Student: The target is a DUF6318 domain-containing protein from Micrococcaceae.

Target sequence: MPEAAKEKSIEGLKAFVPYYYELLAYTLNTDDSKPVRKVTHADCDVCFEEFINTADGNKVAGSWITGADFETSITRAIVDGKSGVVLFTLMQGQMLVYSSTGTQYASFEASSKPLPGSMLLLYDNGWKVQSIETEEES

Starting antibody Fv: VH: EVQLVQSGAEVKKPGSSVKVSCKASGYTFTLNITHWVRQAPGQGLEWIGEIGRFMGMLKYNQKFKDRATLTVDKSTSTAYMELSSLRSEDTAVYYCARKNTKDPSGGFGVWGQGTLVTVSS VL: DIQMTQSPSSVSASVGDRVTITCKASQSIYDYFAWYQQKPGKSPKLLIYKASILQSGVPSRFSDSGSGTDFTLTISSLQPEDFATYFCQQYLSHPYTFGGGTKVEIK

The predicted pose of the binder on its target:
């Protein structure tokens, strides 16, 4: 974790959010959710359903994902007491999904354009992600 | 509580396509993964695939990979399943479903009412 | 793909009978396993998930035993509303797969 990301400040949020997306990519690419769990609030349904539980399920089944890569550009960061709100744009890289026998059964195109997103965070001995939202491509 | 409401029954010619909608109503829009399952008349259940609303991450049963397209419209909380190059054996009730928990150990606790698609020559 | 072999294909039974239905996975699925009930013209209804957890609102006469590859649904005392078709499911590995179903009919 970058040293700046530990601060309860706007600068801390701006450093933390790209770091969190690096943890999400690591989680999907390695099926190791332990690092991201330490900075994820239990209320973050997206974090669990689409990232953590995907990786944990893949680990048990012997399947895996390659190519998970997320790039964020911070639009605005706000700190209000222990709460943080960050607005950003997200670019998602191409991902390939493999079965336990090595069969590729899915692929996801890289993002065609930056997607607006938002993150809610709580500071409790460091930042923890409470929710993530993005607009969909349409 | 939570309902998944699907589009109405359809009659299609072989070689055409069908697009079934599944709209979530009630509070639990926070459950982000929609599954699709079909059931041919007098037959068992067959998983078609799933889609995550956040990343749009898709997983298909390989049987349907080349003909099925799953999409989501977040603004209307509606998932779609499109099946192309329809054949008579695609005649079935098509269901959308969601897990009863966000935990990977959850089962399909929420089902749409089903959409009958009839493919007749 | 993981095959789910369900037996019997049908059972004739009376109200009050004890009914058992078996399901066998072609490889270990640990406890990533569920049972569903389906009545004619209706969507499937989740009965049991994680091999042993009763879904909210499901009567305690329904239970499951087993893990790994062999699972058994038991209805301890059959009621009139239990005449239906029952399906097992694995959800460890994609594609998720279902058993062929067991129709429980009135004798």
């Amino acid at each position: 974790m970058p040293e700046a990301a530990k601060e309860k400040s706007i600068e801390g949020l701006k450093a933390f959010v790209p770091y969190y997306y690096e943890l999400l990519a690591y989680t999907l690419n390695t099926d190791d959710s332990k690092p991201v769990r330490k900075v994820t609030h239990a209320d973050c349904d997206v974090c669990f359903e689409e990232f953590i539980n995907t990786a944990d399920g893949n680990k048990v089944a012997g399947s895996w994902i390659t190519g998970a890569d997320f790039e964020t550009s911070i639009t605005r960061a706000i700190v209000d007491g222990k709460s943080g709100v960050v607005l950003f744009t997200l670019m998602q890289g191409q991902m390939l999904v493999y079965s336990s026998t090595g069969t590729q059964y899915a692929s996801f195109e890289a993002s065609s354009k930056p997607l607006p997103g938002s993150m809610l965070l709580l500071y409790d001995n460091g930042w923890k992600v409470q929710s993530i939202e993005t607009e969909e491509e349409s | 509580e939570v309902q998944l409401v699907q589009s109405g029954a359809e009659v299609k010619k072989p070689g055409s396509s069908v697009k079934v909608s599944c709209k979530a109503s009630g509070y639990t829009f926070t459950l982000n993964i929609t599954h699709w399952v079909r059931q041919a008349p007098g037959q068992g259940l067959e998983w078609i695939g799933e889609i995550g609303r956040f990343m749009g991450m898709l997983k298909y049963n390989q049987k349907f990979k080349d003909r099925a397209t799953l999409t989501v419209d977040k603004s209307t909380s509606t998932a779609y399943m499109e099946l192309s190059s329809l054949r008579s054996e695609d005649t079935a009730v098509y269901y959308c479903a969601r897990k009863n928990t966000k935990d990977p150990s959850g089962g399909f606790g929420v089902w749409g009412q089903g959409t009958l698609v009839t493919v007749s020559s | 793909d993981i095959q789910m072999t369900q037996s019997p294909s049908s059972v004739s039974a009376s109200v009050g009978d004890r009914v058992t239905i078996t399901c066998k996975a072609s490889q270990s699925i640990y406890d990533y396993f569920a049972w569903y009930q389906q009545k004619p013209g209706k969507s499937p209804k989740l009965l049991i998930y994680k091999a042993s957890i009763l879904q909210s609102g499901v009567p305690s006469r329904f239970s499951d035993s087993g893990s790994g590859t062999d699972f058994t649904l038991t209805i301890s005392s059959l009621q009139p509303e239990d005449f239906a078709t029952y399906f097992c499911q694995q959800y460890l590995s994609h594609p998720y797969t279902f058993g062929g179903g067991t129709k429980v009919e009135i004798k």

Tutor: Every structure here is computed, and each effect is judged by a prediction model's rating of the interface, with nothing measured in a lab.

Student: Numbering sequentially along each chain, what does VL Tyr32Trp do?

Tutor: It is predicted to weaken binding. This CDR-L1 tyrosine only grazes target Val60, and with tryptophan the antibody cannot be placed reliably. So faint a contact does not explain the loss, and the starting design stays.

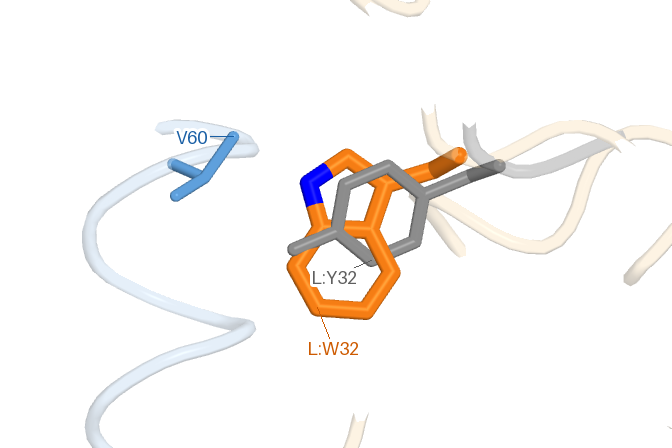
VL Tyr32Trp beside target Val60, with the old side chain gray, the new one orange and the target blue. Dashes in these pictures mark polar contacts in a single prediction; the text follows the consensus of the predictions, so the two can differ.

Student: What about VH Phe54Val?

Tutor: The predicted effect is strongly positive, making this the best design so far. In CDR-H2, phenylalanine lies against target Val46, Glu50, Phe51 and Ile132 through Thr134. Valine keeps only the packing with Val46 and Ile132 and the backbone hydrogen bond to Glu50.

Elsewhere, VH Met55 gains a backbone hydrogen bond to target Gln92, VH Lys59 reaches target Ala106, and VL His94 hydrogen-bonds to target Tyr105. Bonds from VH Asn32 to target Glu49 and from VH Lys74 to the backbone of target Thr134 are lost. Perhaps the smaller side chain lets the rest of the interface settle better.

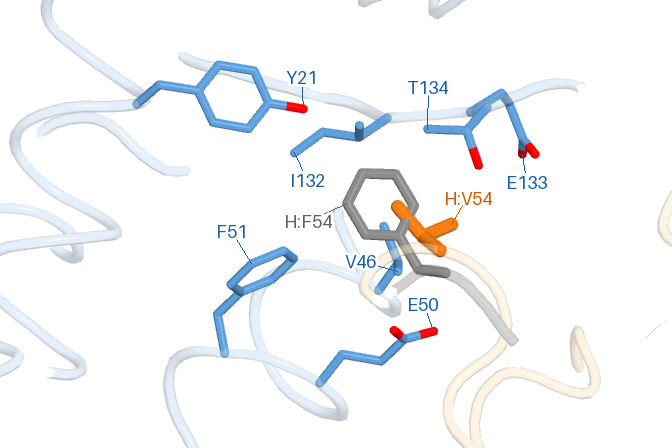
VH Phe54Val among target Val46, Glu50, Phe51 and Ile132.

Student: With that valine in place, how does VH Met55Thr fare?

Tutor: It is far inferior by the score. Threonine preserves this CDR-H2 position's backbone bonds to target Glu50 and Gln92 and adds a hydrogen bond to Glu50. However, it no longer reaches target Phe108, and VH Met57 loses target Val97. Methionine's long nonpolar reach seems worth more than the added bond.

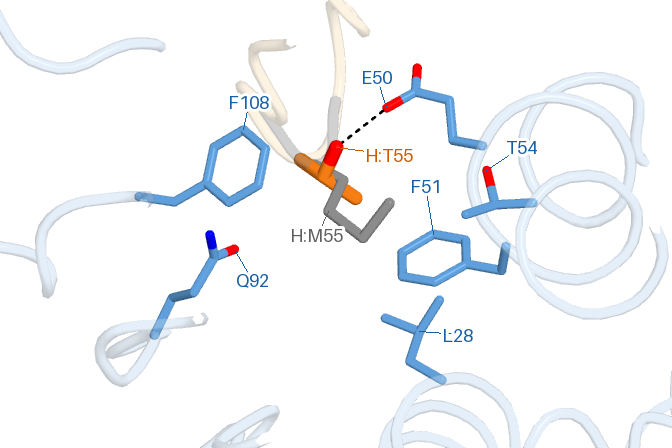
VH Met55Thr with target Glu50, Phe51, Gln92 and Phe108.

Student: And VL Tyr32Phe?

Tutor: This mutant underperforms badly in silico. Both rings rest on target Val60, so the contacts do not explain why removing the hydroxyl costs so much.

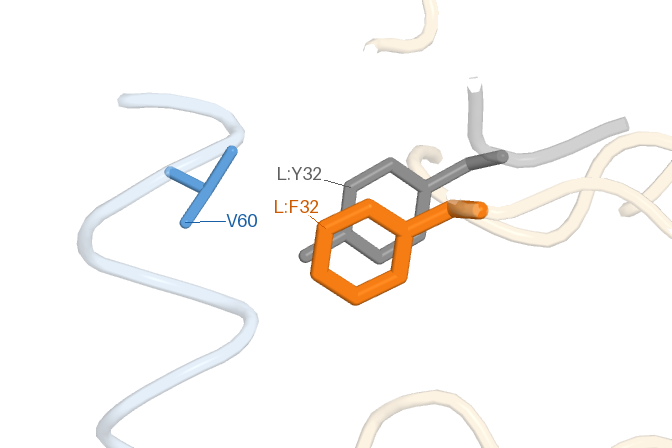
VL Tyr32Phe next to target Val60.

Student: What happens with VH Ile33Lys?

Tutor: Binding is predicted to weaken sharply. The CDR-H1 isoleucine sits against target Glu49 and Glu50, while the mutant has no dependable pose. Lysine looks a natural partner for glutamates, but this spot may need a branched, nonpolar shape more than an opposite charge.

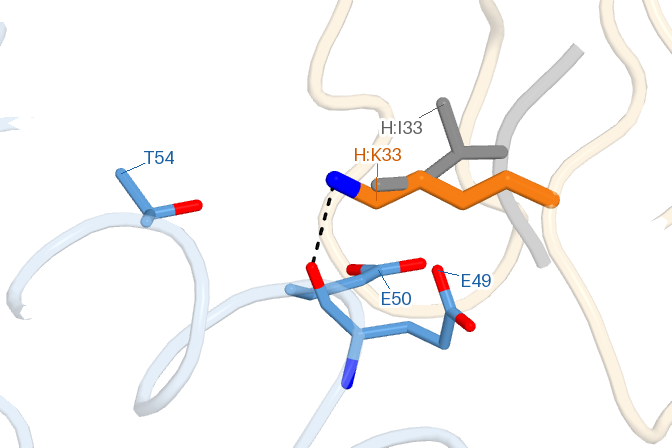
VH Ile33Lys near target Glu49, Glu50 and Thr54.

Student: How about VH Gly56Tyr + VH Lys59Asp + VH Pro104Val?

Tutor: The predicted effect is strongly negative. In the best design so far, CDR-H2 Gly56 brushes target Glu50 and Phe108, VH Lys59 lies on target Tyr105 and Ala106, and CDR-H3 Pro104 meets target Asn53. The mutant's placement is uncertain, and the added bulk, reversed charge and lost proline rigidity cannot be judged separately.

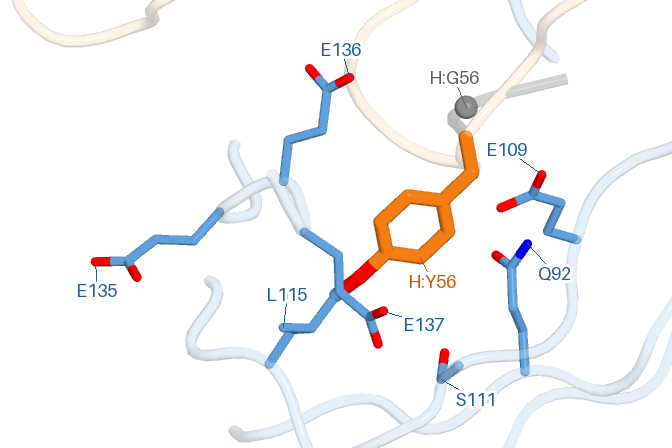
VH Gly56Tyr with target Gln92, Glu109, Glu135 and Glu136.

Student: What does VH Asn32Val change?

Tutor: The predicted effect is about neutral, so asparagine stays. Valine keeps the CDR-H1 contacts with target Val46 and Glu49 and adds Asp45 and Glu50, while VH Lys102 comes away from target Glu49. Touching more residues need not improve a design.

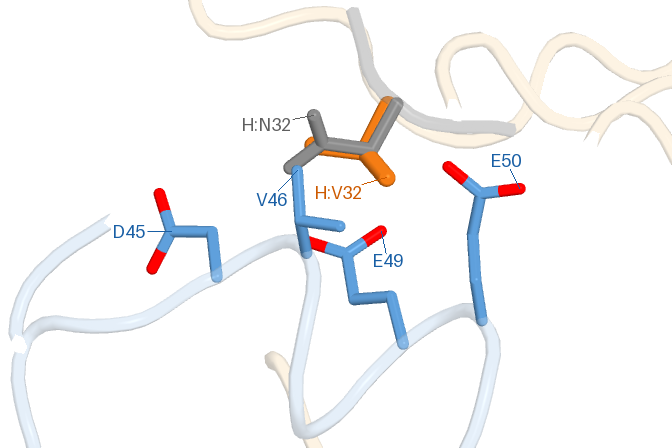
VH Asn32Val beside target Asp45, Val46, Glu49 and Glu50.

Student: And VH Val54Phe + VH Pro104Gly + VL His94Tyr?

Tutor: That combination underperforms by a wide margin in silico, with no trustworthy pose. It alters the valine against target Val46 and Ile132, the proline on target Asn53, and the CDR-L3 histidine bonded to target Tyr105. Restoring phenylalanine probably contributes, given the earlier comparison at VH 54, but the other replacements may matter too.

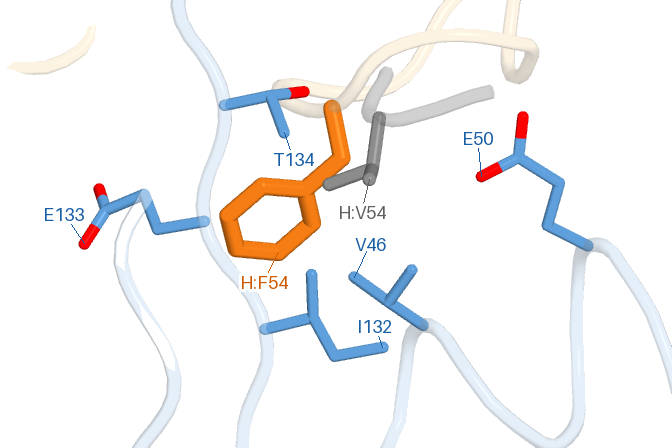
VH Val54Phe among target Val46, Glu50, Ile132 and Thr134.

Student: What is the effect of VH Gly56Lys?

Tutor: It is inferior by the score. Where glycine makes little contact, lysine reaches target Glu136 and hydrogen-bonds to the backbone of Glu135. Meanwhile, framework VH Lys74 loses its hydrogen bond to target Thr134 and its packing against Glu136. The two lysines may compete for the same acidic stretch.

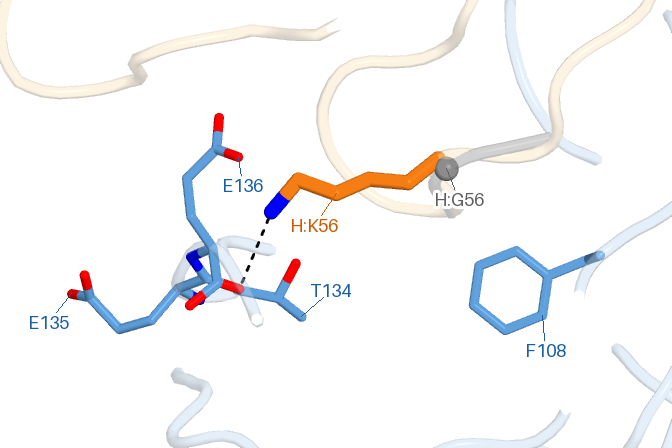
VH Gly56Lys with target Phe108, Thr134, Glu135 and Glu136.

Student: How does VH Gly52Ala + VL Tyr32Trp + VL Tyr96Trp fare?

Tutor: It outperforms the best design so far in silico, and all three replacements carry forward. In CDR-H2, alanine settles against target Glu50, which glycine only skims, and VH Asn32 also gains contact there. VL Trp32 rests on target Val60 as tyrosine does, while neither residue at VL 96, in CDR-L3, touches the target consistently. VL His94 loses its hydrogen bond to target Tyr105.

No single replacement can take the credit. VL Tyr32Trp alone is unfavorable in the starting design, so either its effect depends on context or the others outweigh it.

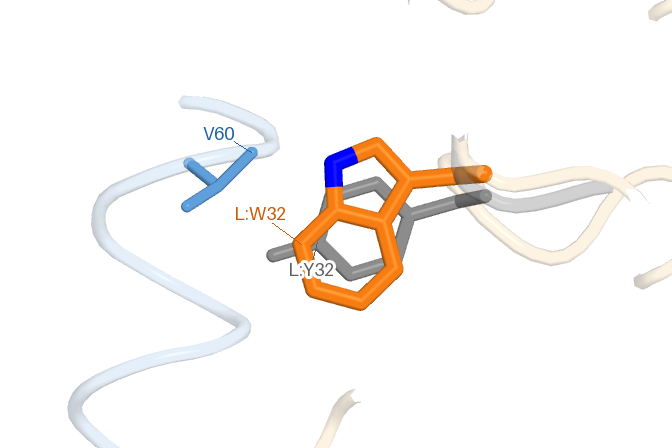
VL Tyr32Trp alongside target Val60.

Student: From there, what about VH Asn32Asp + VH Ile33Phe + VH Arg53Tyr?

Tutor: This is predicted to weaken binding greatly, and the complex cannot be modelled with confidence. Beforehand, VH Asn32 and Ile33 both contact target Glu49 and Glu50, and CDR-H2 Arg53 forms a salt bridge with target Glu133. Adding an acid and removing a base plausibly suits this acidic surface poorly, though the larger residue at VH 33 could also be responsible.

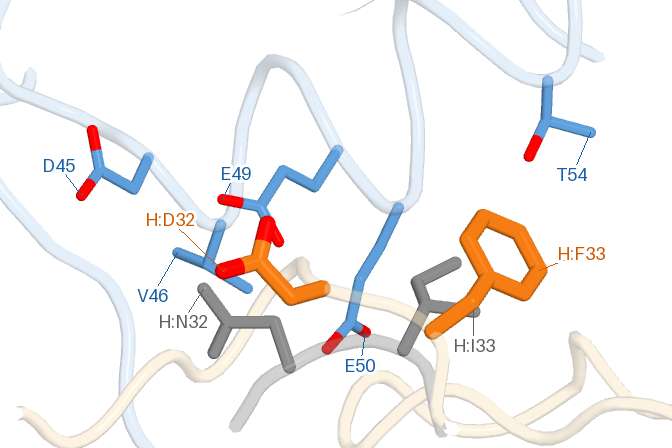
VH Asn32Asp and VH Ile33Phe laid onto the earlier design's pose, near target Asp45, Val46, Glu49 and Glu50.

Student: And VH Ile33Leu + VH Arg98Thr + VH Lys102Phe?

Tutor: By the score it is far inferior, and its pose is unreliable. CDR-H3 Lys102 normally makes a salt bridge with target Asp45 and a hydrogen bond to the backbone of Ala42, which a phenylalanine side chain cannot do. The mutant also removes the VH Arg98 charge near target Glu49 and reshapes VH 33 beside Glu49 and Glu50. Lost positive charge is a reasonable suspect, but is not isolated.

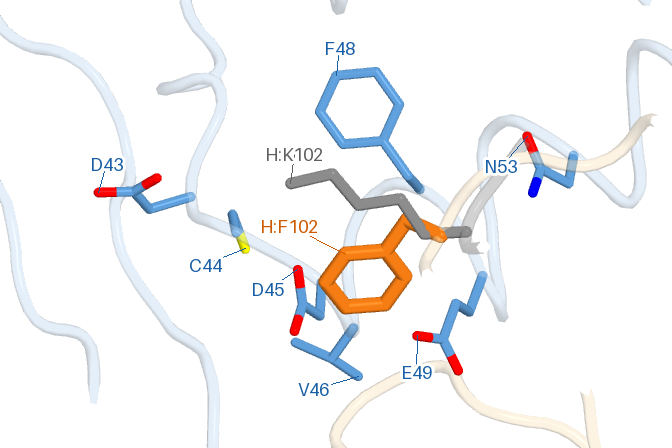
VH Lys102Phe laid onto the earlier design's pose, near target Asp45, Glu49 and Asn53.

Student: What happens with VH Asn32Val + VH Ala52Gly + VH Val54Met?

Tutor: A large negative effect is predicted. The new valine adds contact with target Asp45 and a backbone bond to Glu49, glycine largely gives up target Glu50, and methionine extends to target Phe51, Ile132 and Thr134. VH Met57 and Lys59 lose their contacts with target Val97 and Tyr105, respectively. Since VH Asn32Val alone is neutral in an earlier background, suspicion falls on the two CDR-H2 replacements.

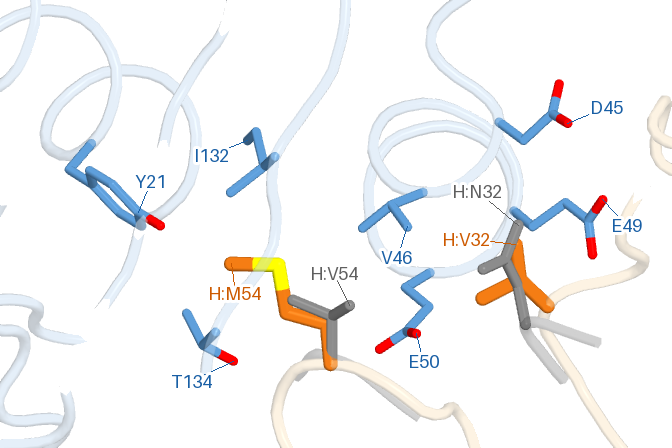
VH Val54Met and VH Asn32Val with target Asp45, Val46, Glu49, Glu50 and Ile132.

Student: What does VL Tyr91Ser do?

Tutor: It is predicted to strengthen binding and becomes the best design so far. Neither residue at this CDR-L3 position holds a steady target contact. Yet VH Arg98 gains a salt bridge with target Asp45 and VL Trp32 reaches target Gly57, while VH Lys102 slips off target Glu49. The benefit looks indirect: removing a large ring may give neighboring loops room to adjust.

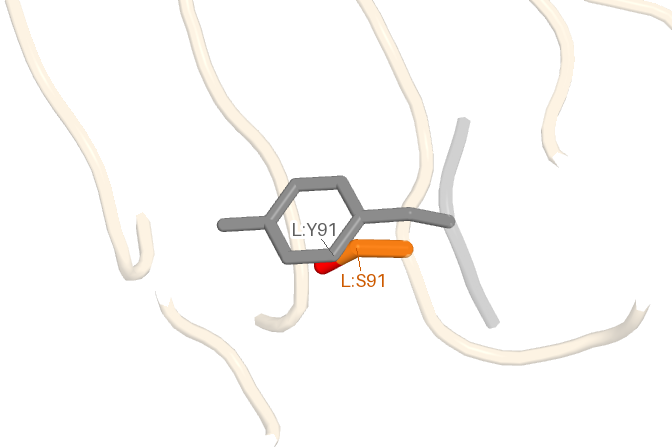
VL Tyr91Ser, with no target residue close enough to be drawn.

Student: How about VH Thr101Tyr?

Tutor: It performs about equally in silico, so threonine remains. Both residues at this CDR-H3 position lie against target Asp45 and Glu49 and make a backbone hydrogen bond to Asn53. The ring finds no new partner, and VH Lys102 loses its salt bridge with target Asp45.

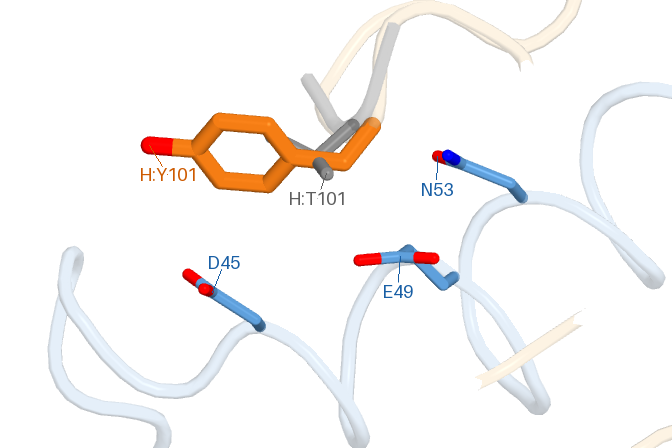
VH Thr101Tyr beside target Asp45, Glu49 and Asn53.

Student: And VH Asn32Tyr?

Tutor: Predicted binding is much weaker. Asparagine nestles against target Val46, Glu49 and Glu50, whereas tyrosine leaves the docking uncertain. With valine tolerated here earlier, the ring may simply be too large.

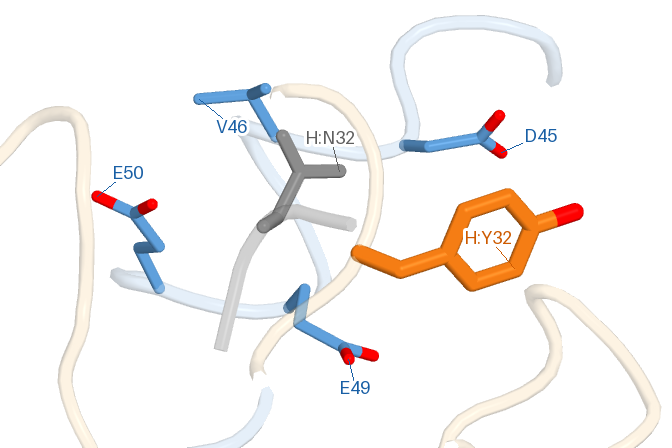
VH Asn32Tyr near target Asp45, Val46, Glu49 and Glu50.

Student: Which design is best overall?

Tutor: The one carrying VH Gly52Ala + VH Phe54Val + VL Tyr32Trp + VL Tyr91Ser + VL Tyr96Trp. It is far superior to the start by the score, and its interface is predicted with confidence.

Its sequence: VH: EVQLVQSGAEVKKPGSSVKVSCKASGYTFTLNITHWVRQAPGQGLEWIGEIARVMGMLKYNQKFKDRATLTVDKSTSTAYMELSSLRSEDTAVYYCARKNTKDPSGGFGVWGQGTLVTVSS VL: DIQMTQSPSSVSASVGDRVTITCKASQSIYDWFAWYQQKPGKSPKLLIYKASILQSGVPSRFSDSGSGTDFTLTISSLQPEDFATYFCQQSLSHPWTFGGGTKVEIK

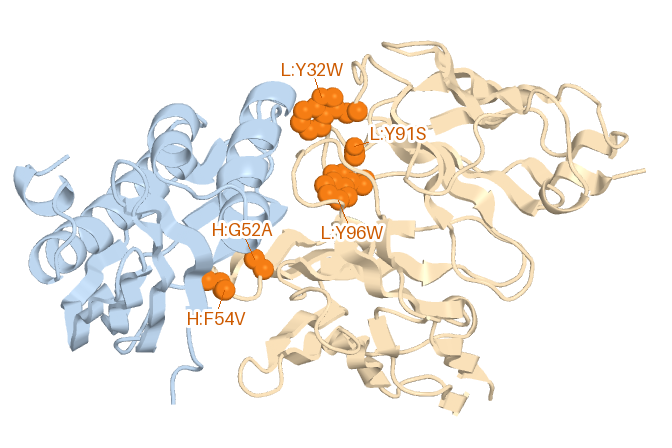
The whole final complex, with the target pale blue, the binder pale orange and side chains that differ from the start as orange spheres.

Student: What does this target want from a binder?

Tutor: The predictions favor a CDR-H2 fitted around target Glu50, with backbone hydrogen bonds from VH 53 to 55. The clearest preferences are a compact valine at VH 54 against target Val46 and a long, nonpolar methionine at VH 55 against target Phe51. Nearby, they favor a modest, uncharged residue at VH 32 and isoleucine at VH 33.

The favored design also meets acidic patches with positive side chains: VH Arg53 at target Glu133, VH Arg98 at target Asp45 and Glu49, VH Lys102 at target Asp45, and VH Lys74 along target Thr134 to Glu136. VL Tyr30, Trp32 and Leu92 cover target Val60, and a small serine is preferred at VL 91. Alanine at VH 52 and the tryptophans at VL 32 and 96 are supported only as a set.

The predictions argue against large rings at VH 32 and 54, threonine at VH 55, phenylalanine at VL 32, and lysine at VH 33 or 56, however inviting the nearby glutamates look.